# Refining a nanobody against a DUF3052 family protein

The target is a small DUF3052 family protein from Actinomycetes, and the sequence used here may be one domain of it. The binding site is a largely hydrophobic patch of beta strands, bordered by loops that carry charged residues.

Target sequence: MADVVVLWWREDDGDLFDALTDALTSLADEGVVWLLVPKSGRPGHVEPGDVTEVAPTAGLSQTSSISAAKDWSGIRLVTPKAARSKR

Starting nanobody (VHH): QVQLQESGGGLVQAGGSLRVSCAASGRTSDIDIMAWFRQAPGKEREFLAAMVGEELPVYGDSVRGRFTISRDYAKNSVDLQLDGLRPEDTAVYYCAATSGPRVVSLGNLEGYWGQGTQVTVSS

Residues are numbered sequentially along each chain, without an antibody numbering scheme. All structures and outcomes here are computed, and none has been checked by experiment.

In the starting model, CDR1 residues D32 and I33 rest on target W8. CDR2 lies across target V4, V6, W34, L36 and I66 to A69, while CDR3 forms backbone hydrogen bonds with target V4, V6 and W8. Mutations are always in the nanobody, and each variant is compared with the parent sequence, the best design up to that point.

## V52L/L56M

With V52L/L56M, the modelled interaction gets weaker. In the parent sequence, V52 touches target V6 and L36, and L56 sits against target W34, I66 and A68. The variant has no reliable pose, so its contacts are unknown. Both replacements are hydrophobic but longer, which may disturb the fit of CDR2.

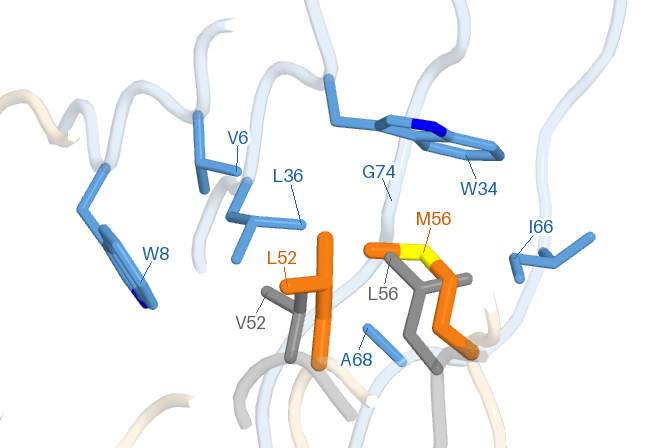
V52L/L56M near target V6, W34, L36, I66 and A68, with old side chains gray, new ones orange and target residues blue. The close-ups each come from a single predicted structure, whose polar contacts are dashed; only those that persist from model to model count as bonds in the text.

## E54Y/V104I

E54Y/V104I is predicted to diminish binding. E54 makes a backbone hydrogen bond with target A68 and touches A69, whereas Y54 finds no lasting contact. V104 bonds to the backbone of target V6 and leans on W8, but I104 only grazes V4, V5 and V6. Binder E55 and R102 also lose their packing against target S67 and W8, respectively. Both loops seem to loosen, and either mutation could be responsible.

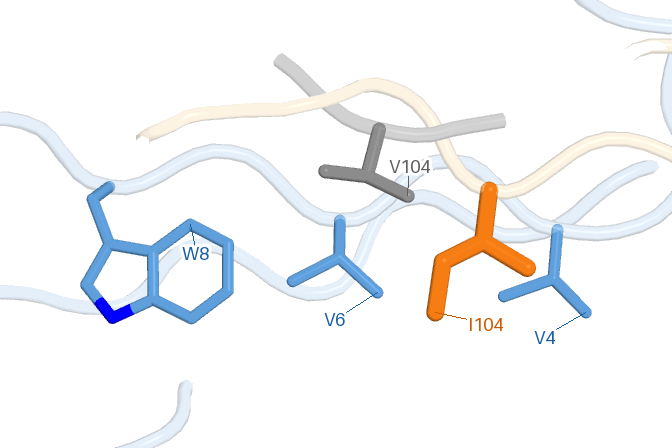
V104I beside target V4, V6 and W8.

## L56F/V104Y

The modelled interface deteriorates with L56F/V104Y. Aromatic rings replace the leucine against target W34, I66 and A68 and the valine against target W8. No dependable pose emerges, so crowding at one or both positions is only a possible explanation.

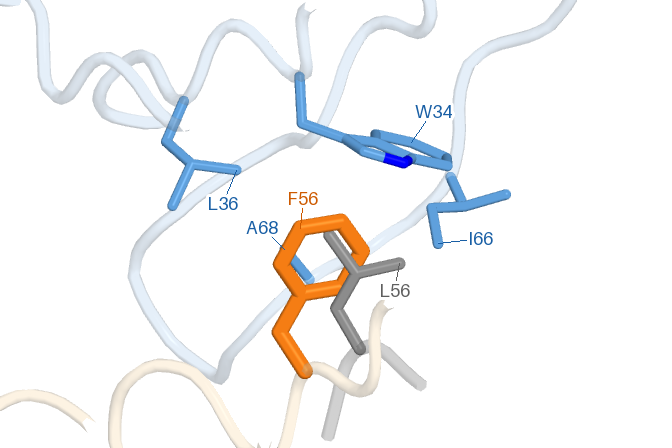
L56F with target W34, L36, I66 and A68.

## I33V/E55R

I33V/E55R is predicted to boost binding. The shorter V33 stays on target W8 but gives up V6. Like the glutamate before it, R55 hydrogen-bonds to target S67 and the A68 backbone and lies against A68 and A69. It loses a hydrogen bond to the A69 backbone and brings a positive charge near target K39, which would normally be unfavorable. The contacts therefore do not explain the gain, and neither mutation can be credited alone. Both enter the parent sequence.

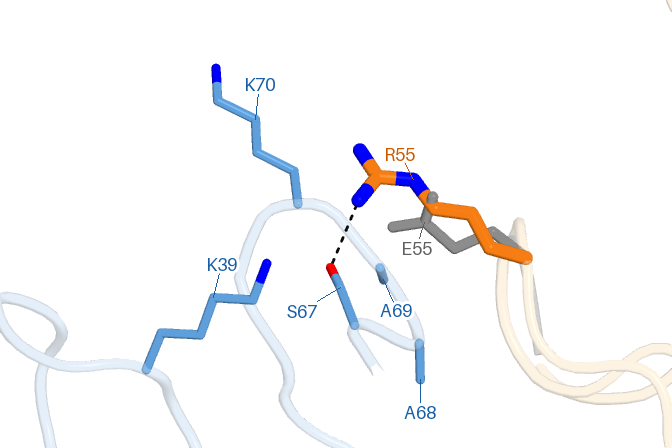
E55R among target K39, S67, A68, A69 and K70.

## L56Y/G107H

With L56Y/G107H, the modelled interaction gets much weaker, and the nanobody cannot be placed with confidence. Tyrosine puts a bulky ring and a hydroxyl where leucine meets target W34, I66 and A68. Histidine adds a ring where G107 makes a backbone hydrogen bond to target D3. Either could be hard to accommodate.

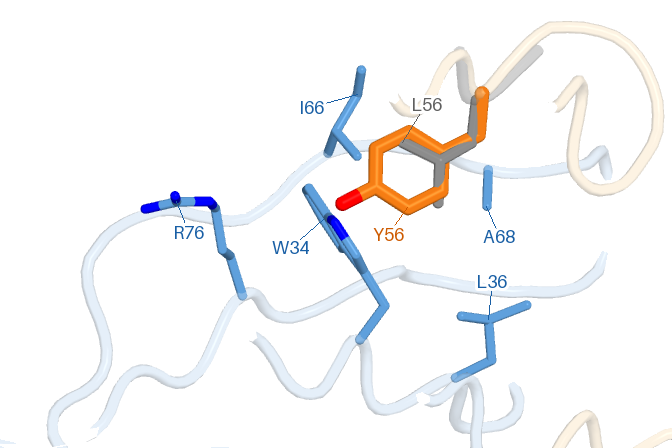
L56Y laid onto the parent's pose, near target W34, L36, I66, A68 and R76.

## V52L/R55L

V52L/R55L diminishes predicted binding. Position 52, which touches target V6 and W8 in this parent, now touches V6 and W34, and binder V58 loses target V4. L55 keeps the backbone bond to target A68 and covers S67 to A69. It removes the like charge near K39, but also the hydrogen bond to S67. That lost bond or the shifted packing may outweigh any electrostatic relief.

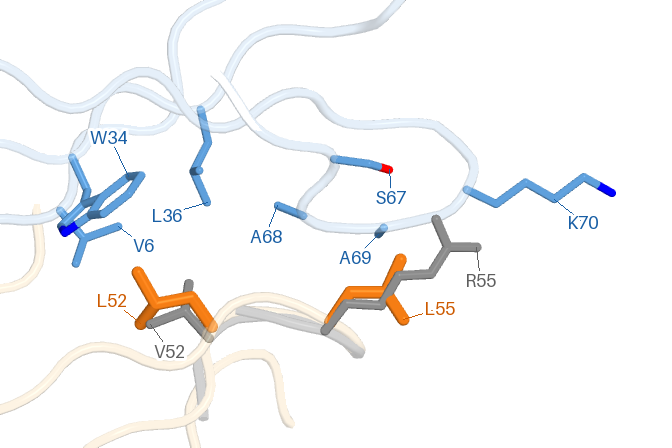
V52L/R55L with target V6, W34, L36 and S67 to K70.

## R55G/T98V

The modelled interface deteriorates sharply with R55G/T98V, which yields no trustworthy pose. Glycine removes the side chain that lies along target A68 and A69, and it makes the loop more flexible. T98 has no stable contact with the target, so any effect of valine there would probably come through the shape of CDR3.

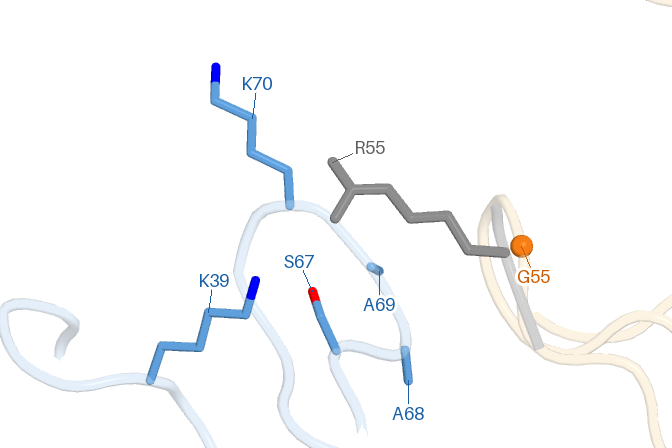
R55G near target K39 and S67 to K70.

## V58M

On its own, V58M makes the modelled interaction weaker. Methionine touches the same target residues as valine, V4 and W34, and binder D61 even moves away from the like-charged target E30. These contacts do not account for the loss. A compact, branched side chain may simply fit better than a long, flexible one.

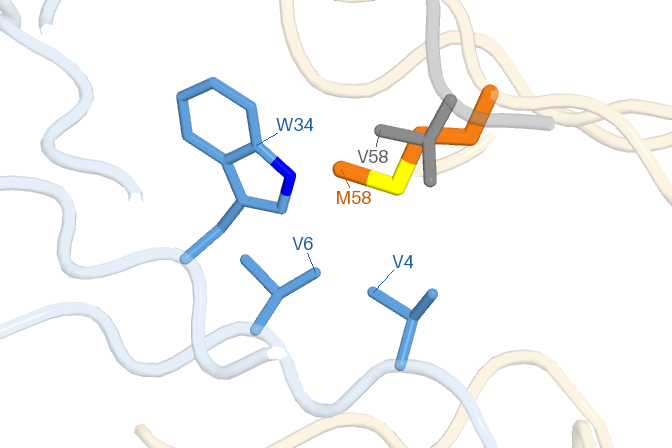
V58M against target V4, V6 and W34.

## V33W/R102N

V33W/R102N is predicted to diminish binding greatly. In the parent sequence, V33 and R102 both rest on target W8, and R102 adds a backbone hydrogen bond to W8 and a salt bridge to D13. The variant's placement is too uncertain to read. Tryptophan may be too large beside W8, and neutral asparagine cannot form the salt bridge.

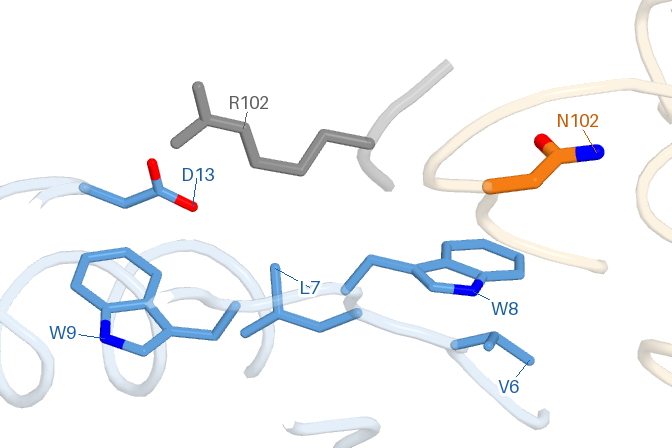
R102N laid onto the parent's pose, near target V6, L7, W8, W9 and D13.

## L56K

The single mutation L56K makes the modelled interaction far weaker and leaves no convincing pose. Leucine's neighbors on the target, W34, I66 and A68, are all nonpolar. Lysine probably fits them poorly, and its charge would be costly to shield from water.

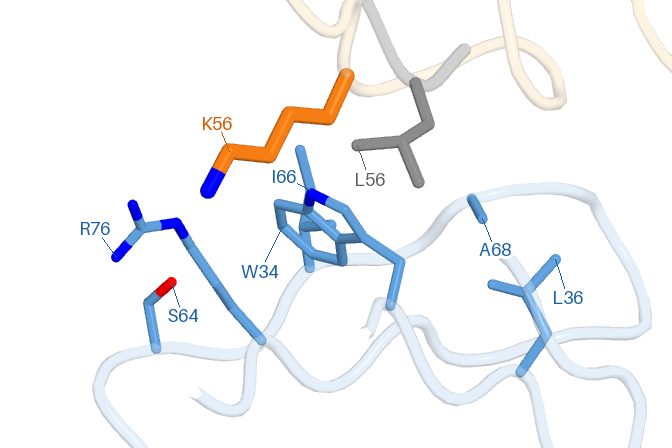
L56K laid onto the parent's pose, near target W34, L36, I66, A68 and R76.

## L56I/R102K

With L56I/R102K, the modelled interface deteriorates. I56 still reaches target W34, I66 and A68. K102 keeps the salt bridge to target D13 and the backbone bond to W8, but no longer packs against W8. Preserving charge and hydrophobicity is not enough here: the loss may come from that missing contact or from isoleucine's different branching.

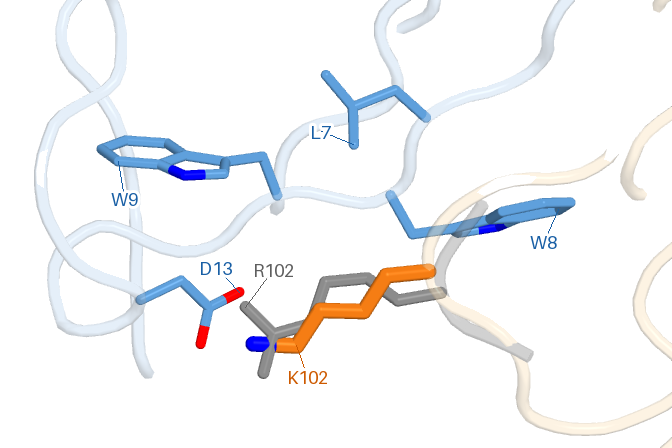
R102K beside target L7, W8, W9 and D13.

## R55T/V104I

Predicted binding diminishes with R55T/V104I. T55 hydrogen-bonds to the backbone of target S67 and A68, but lacks arginine's packing on A68 and A69. I104 retains the backbone bond to target V6 while losing W8. Both loops thus keep backbone bonds and shed side-chain packing, a plausible source of the decline.

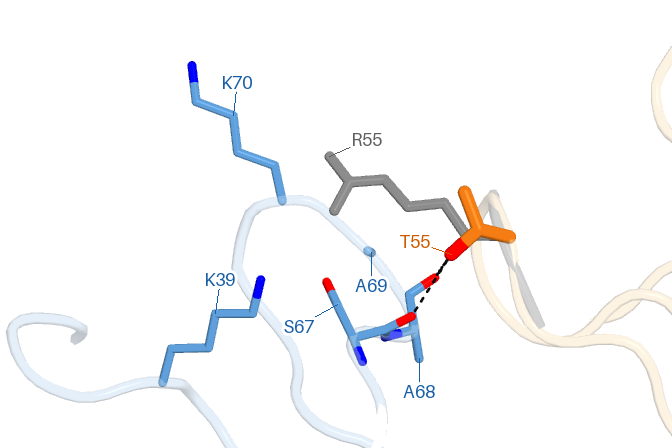
R55T with target K39 and S67 to K70.

## G53L

G53L makes the modelled interaction stronger. Glycine only brushes target A68, whereas leucine reaches W8, L36, A68, A69 and W72. Binder R55 also gains a hydrogen bond to the target S67 backbone, and binder D61 moves away from target E30. The new side chain appears to fill a hydrophobic hollow that glycine leaves empty. As the only mutation, it earns the credit and joins the parent sequence.

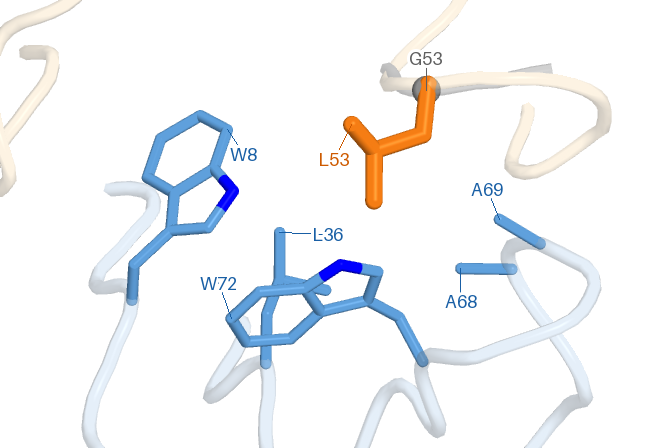
G53L among target W8, L36, A68, A69 and W72.

## V58Y

V58Y is predicted to diminish binding substantially. Valine touches target V4 and W34, but tyrosine keeps only V4. Binder V52 gains a contact with target W8, which evidently does not compensate. Together with V58M, this suggests that position 58 suits a small side chain.

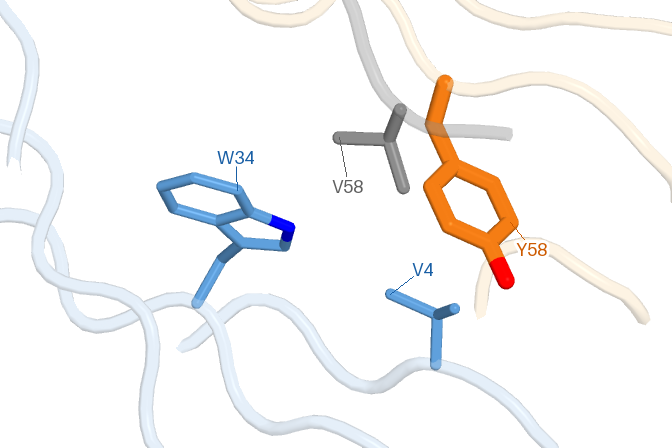
V58Y beside target V4 and W34.

## R55K/L56T

The modelled interface deteriorates markedly with R55K/L56T. K55 touches target S67 and A68 and keeps the A68 backbone bond, but loses arginine's hydrogen bonds to S67 and A69. The smaller, more polar T56 holds target W34 and I66 but misses A68. Binder D32 also leaves target W8, and binder D61 again approaches target E30. Together, the mutations seem to loosen the hold of CDR2 on the strand.

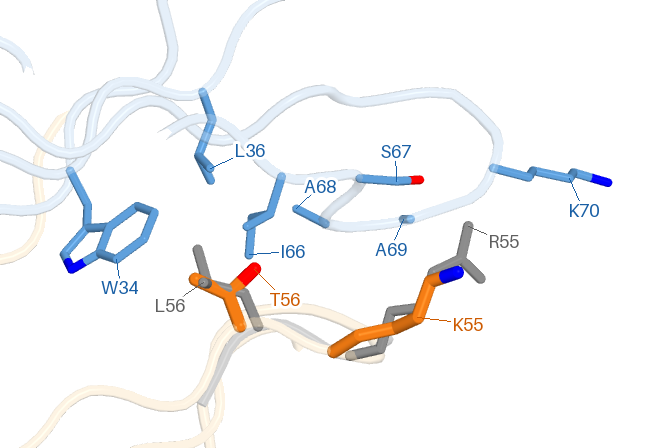
R55K/L56T with target W34, L36 and I66 to K70.

## V52I/G107Q

With V52I/G107Q, the modelled interface improves. I52 rests on target V6, as valine does, and keeps the branch near the backbone that leucine lacks. G107 makes only glancing contact with target A2 and V4 in this parent, while Q107 packs against D3 and hydrogen-bonds to the backbone of D3 and V4. These bonds are an appealing explanation, although a better fit at position 52 could also contribute. Both mutations are kept.

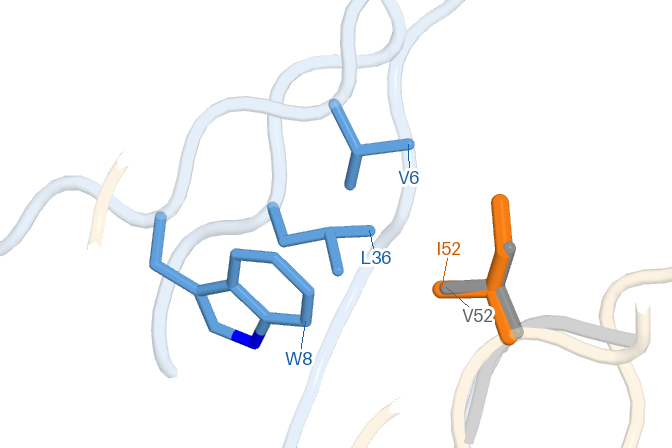
V52I near target V6, W8 and L36.

## The resulting design

The best design carries I33V/V52I/G53L/E55R/G107Q. Its interface is modelled with confidence, and it is predicted to bind far better than the starting nanobody.

Final sequence: QVQLQESGGGLVQAGGSLRVSCAASGRTSDIDVMAWFRQAPGKEREFLAAMILERLPVYGDSVRGRFTISRDYAKNSVDLQLDGLRPEDTAVYYCAATSGPRVVSLQNLEGYWGQGTQVTVSS

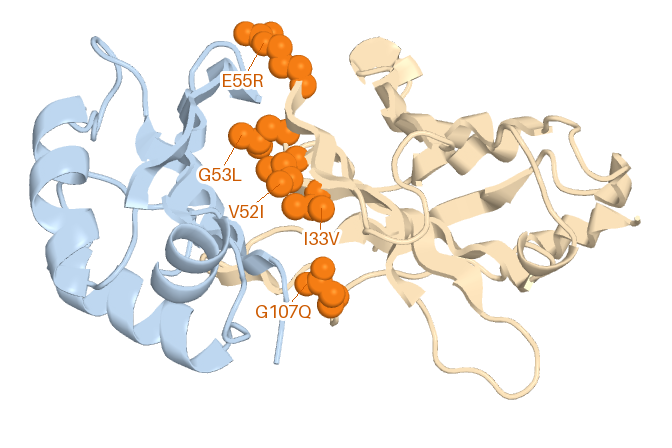
The whole final complex, with the target pale blue, the nanobody pale orange and the side chains that differ from the start as orange spheres.

## What this target wants from a binder

The predictions favor backbone pairing with the target's strands, supported by closely fitted aliphatic side chains. Binder E54 and R55 pair with target A68, while R102, V104 and L106 pair with target W8, V6 and V4.

In CDR2, the clearest preference is for leucine over glycine at 53, where it finally sits against target L36, A68, A69 and W72. The models also favor leucine at 56 against target W34, I66 and A68, and compact valine at 58 against V4 and W34. Valine or isoleucine at 52 covers target V6, and D32, V33 and V104 surround target W8.

Around this core, the predictions favor long polar side chains: R55 along target S67 to A69, despite nearby K39, and Q107 at D3 and V4. R102 spans target W8 and D13, although in the final model it meets D13 through a hydrogen bond to the backbone rather than a salt bridge. Support for these three choices comes only from paired mutations.

The clearest things to avoid are a charged lysine at 56 and larger side chains at 58. Aromatic replacements at 33, 54, 56, 104 and 107, leucine at 52 and isoleucine at 104 also appear only in variants with weaker predicted binding, though always alongside another mutation. Overall, the predictions favor filling empty hydrophobic space while preserving the shapes that already fit.